Side-chain choices in a minibinder against a BamD-like protein

The target is an outer membrane lipoprotein BamD-like domain-containing protein from Ignavibacteria.

Target sequence: MKKLFVVFILLGLISCSKSLESNFNQANELLKQNKIEEAVAEFTKIAESGDKNFAPKALVQLATIYQNRMDKNISSIESADKAQYFFRTIYDKYPDNPDAPKALFMSAFILANELNKYDEATKTYNLFLEKFPNHELAASAKQELEYIGLSPEEILKRKMAQQ

Starting binder sequence: MTEEELRELAEKFAETLREEVERLVRLEGKLSEDASEVLDNRAKRYGKALFKILGLDLEKYGERFVELAIEFIRKFAEEAMQ

Here is the predicted structure of the unmutated complex.
């Protein structure tokens, strides 16, 4: 009785994990076929699953889809907003995930440079430096903070003067 | 604009990122996939700004310019690994 119950639990766990992996692989195939709306729908289901392995992976794919403007039915600004949202969600829900530091950085980068949300970007870069002070991107985050709100001409002028 | 002129501009632009590339390589022994993604997004953003300042045709040359800048970033990373 007890051994049979354990076998049912293990079979259930194996089946659930294979189902999420299969769904993730299917979503990636839809993406390769340029079926963006269907791919987003499938990745969204996986992202909402709460699975610590596949939900962060699905969020990375969603962030990348919108970062690359692959949904042609929305504006560039709306696409940038979705991308930063999905990147931020990776850090907020899965802070121990290996992708969380880069995701937080990319959220801040999009906020500052694509959405002109300077106050939110400043907060997000400062959060990055608080949580990941020894990360390889820490110096890059400090540099981006120096550039927030500067015109592209002003930034390039400073970069060319340093050469 | 010729391909050679575009390449020279892309190299000069990529030079503005050389110190950051070298720092990132020193930290990890290579240019990590995450650092590469960050630098590629910077190249796209600041390359567009450079074209606007210089009055260059972004639609005609922008994608090729960014490709060349990314090639130079990778070249600088390889140089830093030696």
């Amino acid at each position: 009785m007890k051994k049979l119950f354990v076998v049912f639990i293990l079979l259930g766990l194996i089946s659930c994990s294979k189902s999420l992996e299969s769904n993730f692989n299917q979503a990636n195939e839809l993406l390769k076929q340029n079926k963006i709306e269907e791919a987003v729908a499938e990745f969204t289901k996986i992202a909402e699953s709460g699975d610590k392995n596949f939900a962060p992976k699905a969020l990375v794919q969603l962030a990348t889809i919108y970062q690359n403007r692959m949904d042609k039915n929305i504006s560039s600004i709306e696409s940038a907003d979705k991308a930063q949202y999905f990147f931020r969600t990776i850090y907020d829900k899965y802070p121990d995930n290996p992708d969380a530091p880069k995701a937080l950085f990319m959220s801040a980068f999009i906020l500052a440079n694509e959405l002109n949300k300077y106050d939110e970007a400043t907060k997000t870069y400062n959060l990055f430096l608080e949580k990941f002070p020894n990360h390889e991107l820490a110096a890059s985050a400090k540099q981006e903070l120096e550039y927030i709100g500067l015109s592209p001409e002003e930034i390039l002028k400073r970069k060319m003067a340093q050469q | 604009m010729t391909e050679e002129e575009l390449r020279e501009l892309a190299e000069k632009f990529a030079e503005t990122l050389r110190e950051e590339v070298e720092r990132l390589v020193r930290l990890e022994g290579k240019l990590s996939e995450d650092a590469s993604e960050v630098l590629d997004n910077r190249a796209k953003r600041y390359g567009k700004a450079l074209f606007k300042i210089l009055g260059l045709d972004l639609e005609k040359y922008g994608e090729r310019f960014v490709e060349l800048a990314i090639e130079f970033i990778r070249k600088f990373a390889e140089e830093a690994m030696q």

All structures and outcomes here are computer predictions rather than measurements.

The first mutant is A35R. Ala35, in the binder's second helix, only grazes the target's Glu136 and Leu137. The mutation is predicted to be very harmful relative to the starting design, which remains the incumbent, the best design so far. The model cannot place this mutant on the target with confidence, possibly because a long side chain has no room here.

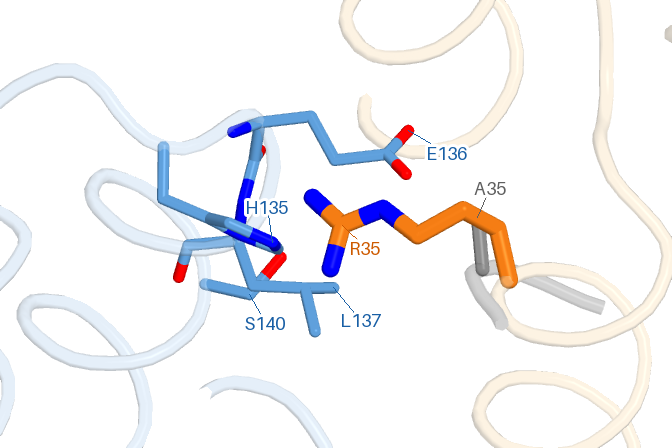
A35R laid onto the earlier design's pose, with the old side chain gray, the new one orange, and target residues His135, Glu136, Leu137 and Ser140 blue. Dashes in these pictures mark polar contacts in a single prediction; the description keeps to bonds found in a majority of the models.

N41Y changes a second-helix asparagine that hydrogen-bonds to the target's Gln67 and rests against Met106 and Phe109. By the model, this mutant is far more likely to bind, and it becomes the incumbent. Tyr41 lies against all three target residues and also reaches Glu114, with which it forms a hydrogen bond. Nearby, the binder's Asp34 gains a salt bridge to the target's Lys102. The aromatic ring probably covers the nonpolar methionine and phenylalanine better than a small amide can.

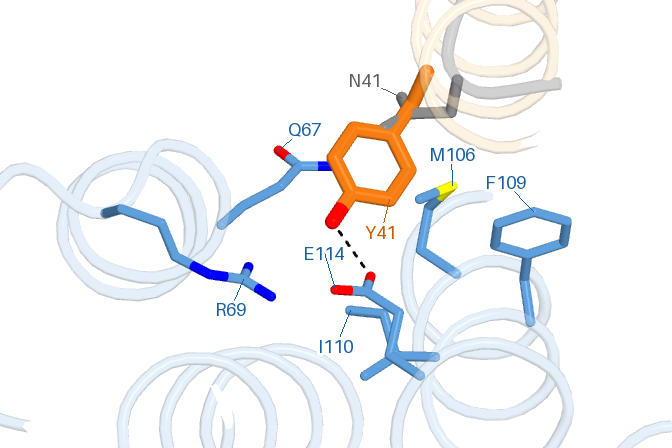
N41Y with target residues Gln67, Arg69, Met106, Phe109, Ile110 and Glu114.

D34A removes a carboxylate near the start of the second helix, where Asp34 pairs with the target's Lys102 but also sits near the like-charged Asp99. The change is predicted to weaken binding. Ala34 still touches Lys102 but cannot form a salt bridge, which suggests that this attraction is worth more than relief from the neighboring acid.

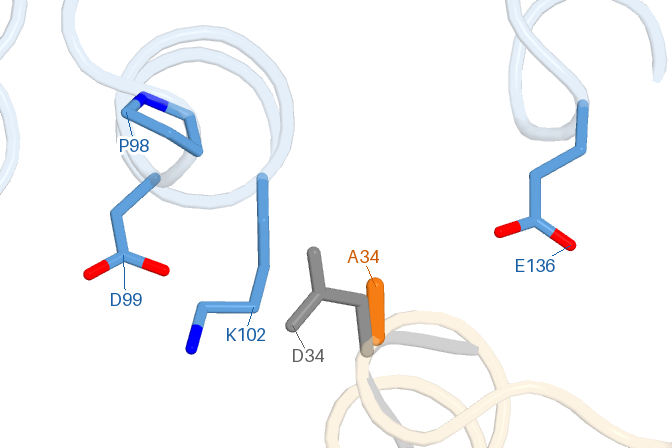
D34A with target residues Pro98, Asp99, Lys102 and Glu136.

In the binder's first helix, R23K replaces an arginine that leans on the target's Ala139. The model makes this mutant much less likely to bind. Lys23 keeps both the positive charge and the contact with Ala139, so the contacts do not explain the loss.

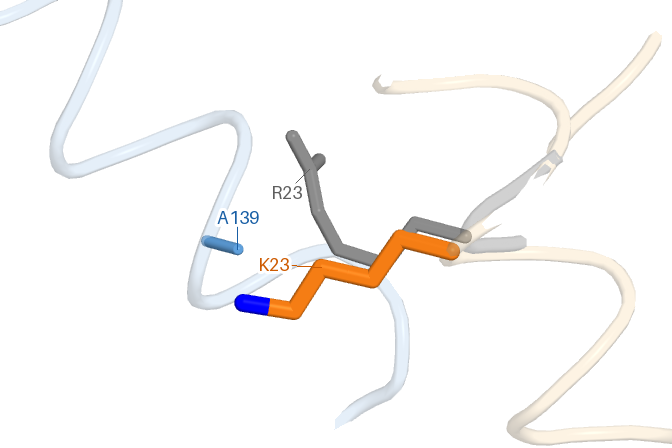
R23K beside the target's Ala139.

A35V puts a branched side chain in place of the alanine that brushes the target's Glu136 and Leu137. Binding is predicted to weaken greatly, and no reliable bound arrangement emerges. Since valine and arginine differ so much in chemistry yet fare alike, added bulk is the likely problem.

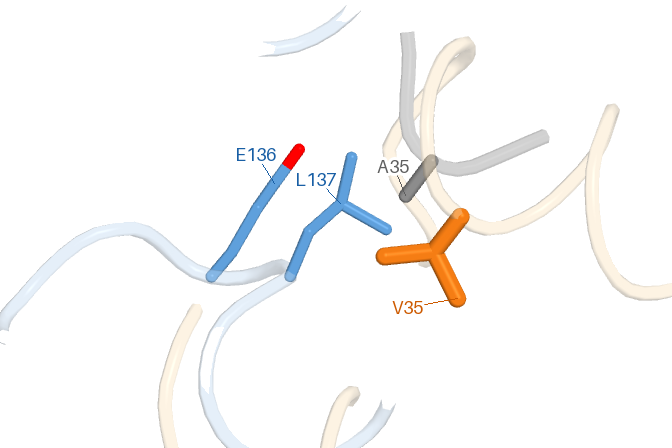
A35V with target residues Glu136 and Leu137.

D34E lengthens by one carbon the binder acid that pairs with the target's Lys102. This is predicted to be very harmful. Glu34 hydrogen-bonds to the target's His135 and to the backbone of Lys102, but it loses the salt bridge and approaches the negative Glu136. The longer side chain seems to deliver the same charge to a less suitable place.

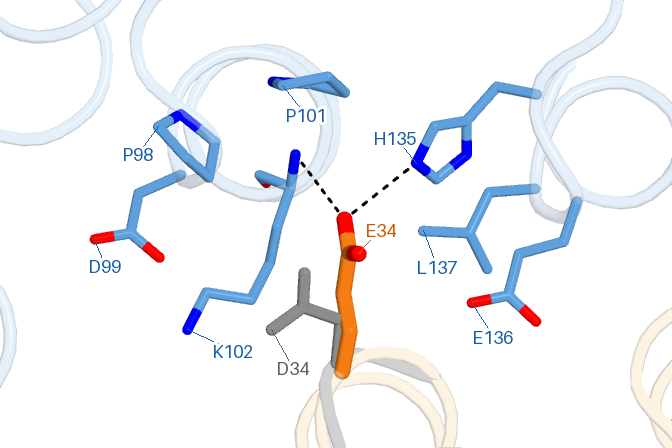
D34E among target residues including Asp99, Lys102, His135 and Glu136.

R42E reverses the charge of a second-helix arginine that lies on the target's Phe105 and Phe109 and forms a salt bridge with Glu144. The mutant is less likely to bind, by the model. Glu42 keeps the Phe109 contact but puts a negative charge beside Glu144, and the binder's Asp34 loses its own salt bridge. Trading attraction for repulsion plausibly accounts for the decline.

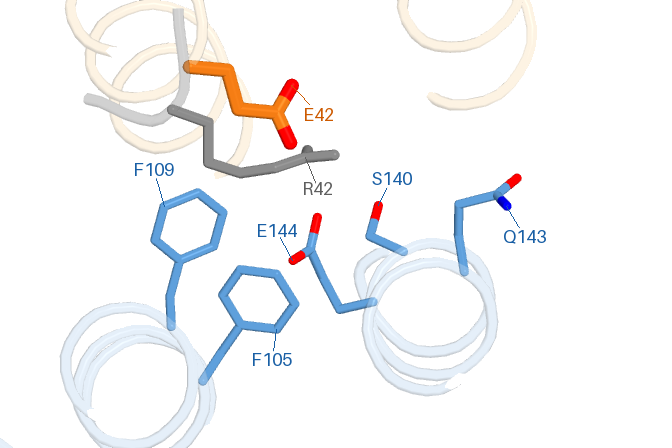
R42E with target residues Phe105, Phe109, Ser140, Gln143 and Glu144.

R23Y offers an aromatic ring where the binder's arginine meets the target's Ala139. It is predicted to weaken binding sharply. Tyr23 still touches Ala139, as lysine does, so the contacts again give no clear cause. Something particular to arginine, perhaps its reach or its flat charged tip, may matter.

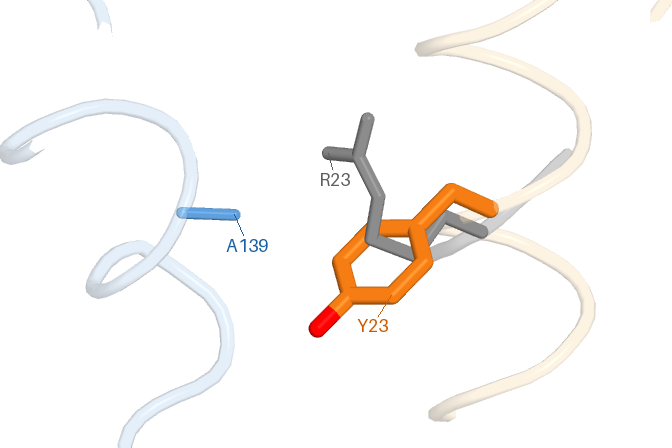
R23Y beside the target's Ala139.

Y46H alters a second-helix tyrosine that sits against the target's Phe109 and Ile155 and hydrogen-bonds to Glu144. The predicted harm is large. His46 makes only glancing contact with the target's Phe109, Ile155 and Leu156, and the hydrogen bond is gone. The smaller, more polar ring probably leaves this nonpolar surface poorly covered.

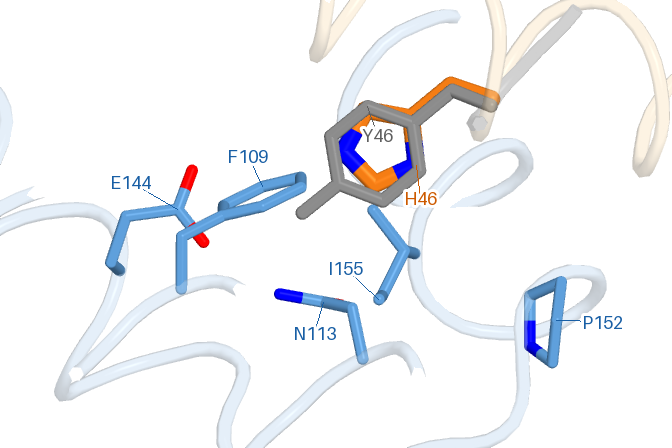
Y46H with target residues Phe109, Asn113, Glu144, Pro152 and Ile155.

R42K substitutes lysine for the arginine that spans the target's Phe105, Phe109 and Glu144. The mutation is predicted to strengthen binding, and the incumbent becomes N41Y/R42K. Lys42 retains the Phe109 contact and the salt bridge to Glu144. The binder's Arg45 and Tyr46 now both reach the target's Pro152, although Tyr46 gives up its hydrogen bond to Glu144, which thus appears dispensable. A slimmer cation may let its neighbors settle closer while preserving the charge pair.

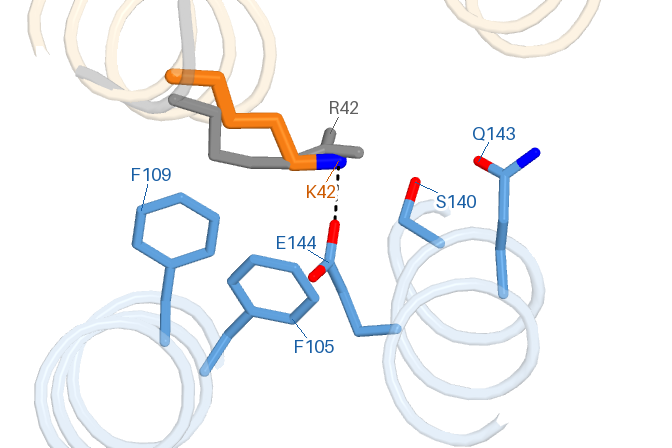
R42K with target residues Phe105, Phe109, Ser140, Gln143 and Glu144.

D34L exchanges the aspartate paired with the target's Lys102 for a nonpolar residue of similar shape. Against the new incumbent, the model finds binding far less likely. Leu34 touches the target's Lys102, Met106 and Leu137, but the salt bridges to Lys102 from binder positions 34 and 37 both disappear. The added nonpolar contact apparently cannot make up for leaving that lysine without its partners.

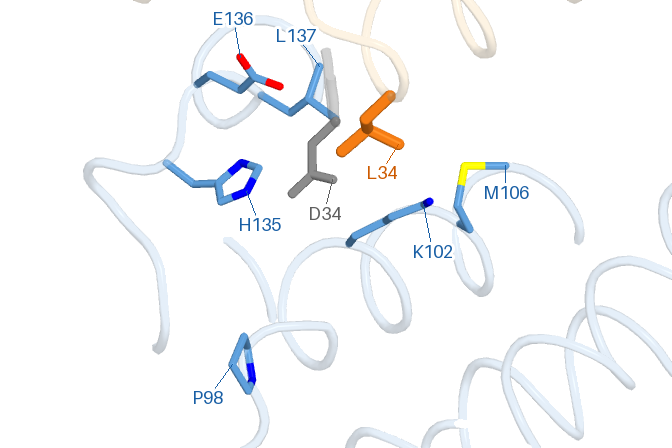
D34L among target residues including Lys102, Met106 and Leu137.

V38R changes a second-helix valine nestled among the target's Phe105, Met106 and Leu137. It is predicted to be severely harmful. The model finds no trustworthy placement for the binder, so there are no new contacts to interpret. A long, charged side chain is probably hard to bury in this hydrophobic patch.

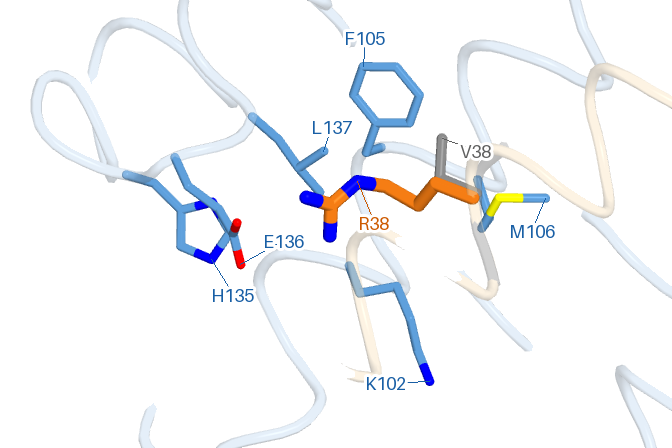
V38R laid onto the earlier design's pose, with target residues including Phe105, Met106 and Leu137.

K42D puts a short acid in place of the lysine that touches the target's Phe109 and pairs with Glu144. Weaker binding is predicted. Asp42 loses the phenylalanine contact and faces Glu144 with a like charge, though the binder's Arg45 takes over the salt bridge. Together with R42E, this suggests that position 42 is best served by a positive charge on a long side chain.

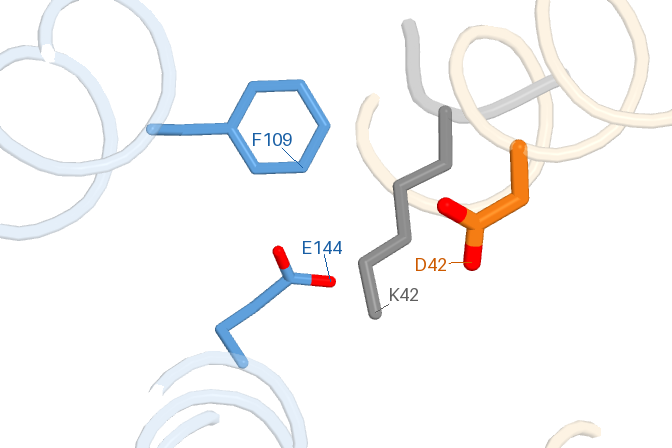
K42D with target residues Phe109 and Glu144.

R45V shortens a second-helix arginine that contacts the target's Phe109, Glu114 and Pro152 and hydrogen-bonds to the backbone of Asn113. This mutation is predicted to be helpful, making N41Y/R42K/R45V the incumbent. Val45 keeps the three packing contacts without the hydrogen bond. A compact nonpolar group may fill the site at less cost than a flexible, charged one that must be held still and partly stripped of water.

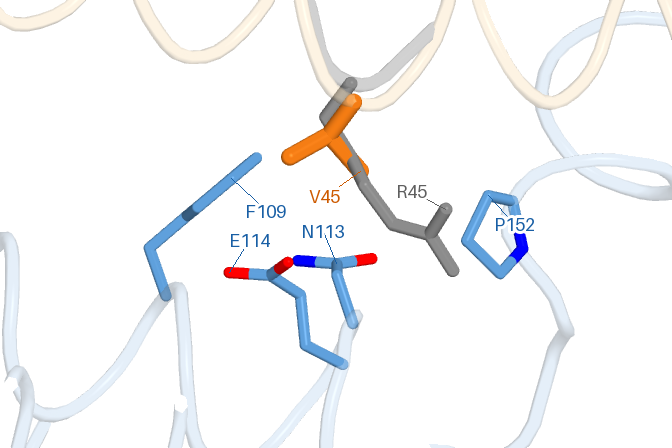
R45V with target residues Phe109, Asn113, Glu114 and Pro152.

Y46W enlarges the binder's aromatic residue that now rests on the target's Pro152 and Ile155. The swap is predicted to be harmless but brings no clear gain, so the incumbent keeps tyrosine. Trp46 holds both contacts and adds the target's Tyr147 and Lys159, while the binder's Lys42 and Val45 lose touch with Phe105 and Pro152, respectively. These gains and losses may cancel. Set beside histidine, the result suggests that a large ring matters more than which large ring it is.

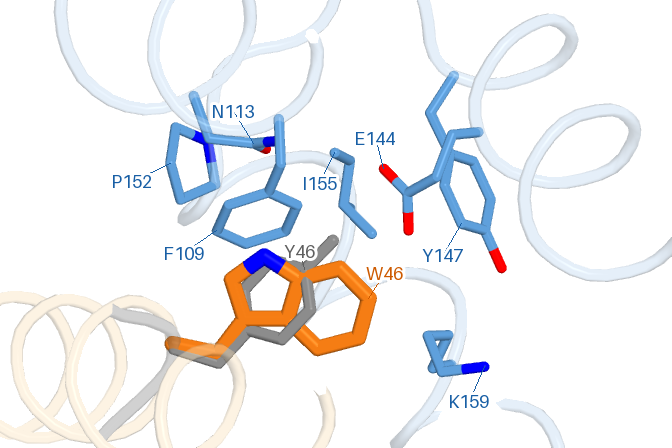
Y46W among target residues including Tyr147, Pro152, Ile155 and Lys159.

Y41W replaces the tyrosine that covers the target's Gln67, Met106, Phe109 and Glu114 and, in the incumbent, hydrogen-bonds to Arg69 and Glu114. By the model, the mutant is about as likely to bind as before, and it is not carried forward. Trp41 preserves the packing and the bond to Glu114 but drops the one to Arg69. Either aromatic residue with a hydrogen-bond donor seems to suit the site.

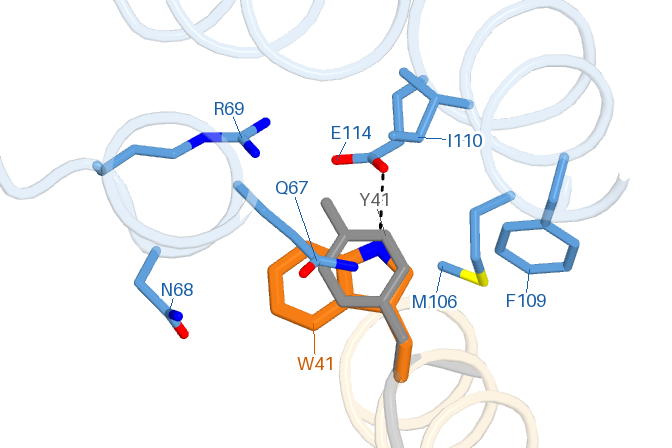
Y41W among target residues including Gln67, Arg69, Met106, Phe109 and Glu114.

E37V changes a second-helix glutamate that lies along the target's Lys102 and forms a salt bridge with it. Predicted binding is essentially unchanged, and the incumbent stands. Val37 still touches the lysine without the charge pair. This salt bridge appears to matter less than the one from the binder's Asp34, which may be enough to satisfy Lys102.

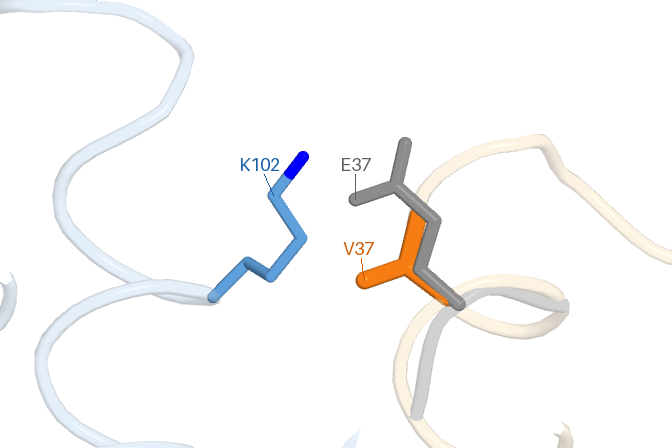
E37V beside the target's Lys102.

The best design of the series is N41Y/R42K/R45V, which has a confidently modelled interface and is predicted to be far more likely to bind than the starting design.

Final binder sequence: MTEEELRELAEKFAETLREEVERLVRLEGKLSEDASEVLDYKAKVYGKALFKILGLDLEKYGERFVELAIEFIRKFAEEAMQ

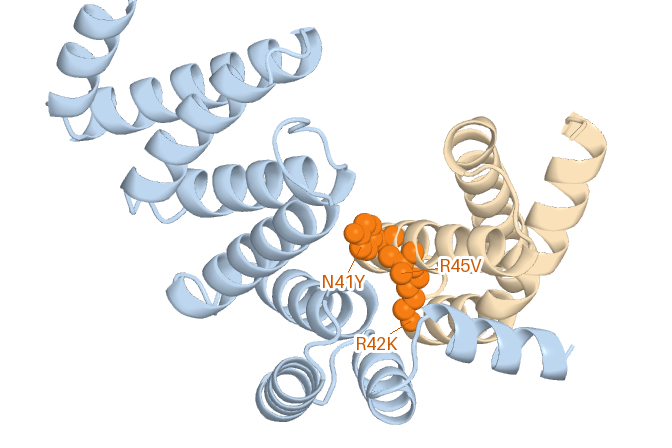
The whole final complex, with the target pale blue, the binder pale orange, and the side chains of N41Y/R42K/R45V as orange spheres.

The predictions favor a binder whose second helix covers the target's nonpolar surface around Phe105, Met106, Phe109, Pro152 and Ile155. That calls for a large aromatic residue, tyrosine or tryptophan, at binder positions 41 and 46, and a compact nonpolar one such as valine at 38 and 45. Two charge pairs accompany this packing: binder Asp34 with target Lys102, and a cation at binder position 42, preferably lysine, with target Glu144. The model also prefers to keep the binder's small Ala35 and, for reasons the contacts leave open, Arg23, whereas position 37 accepts glutamate or valine.

On the binder, the predictions argue against added bulk at 35, arginine at 38, an acid at 42, and the smaller polar residues asparagine at 41 and histidine at 46. They also disfavor every replacement tried for Arg23 and Asp34, including those that conserve the charge.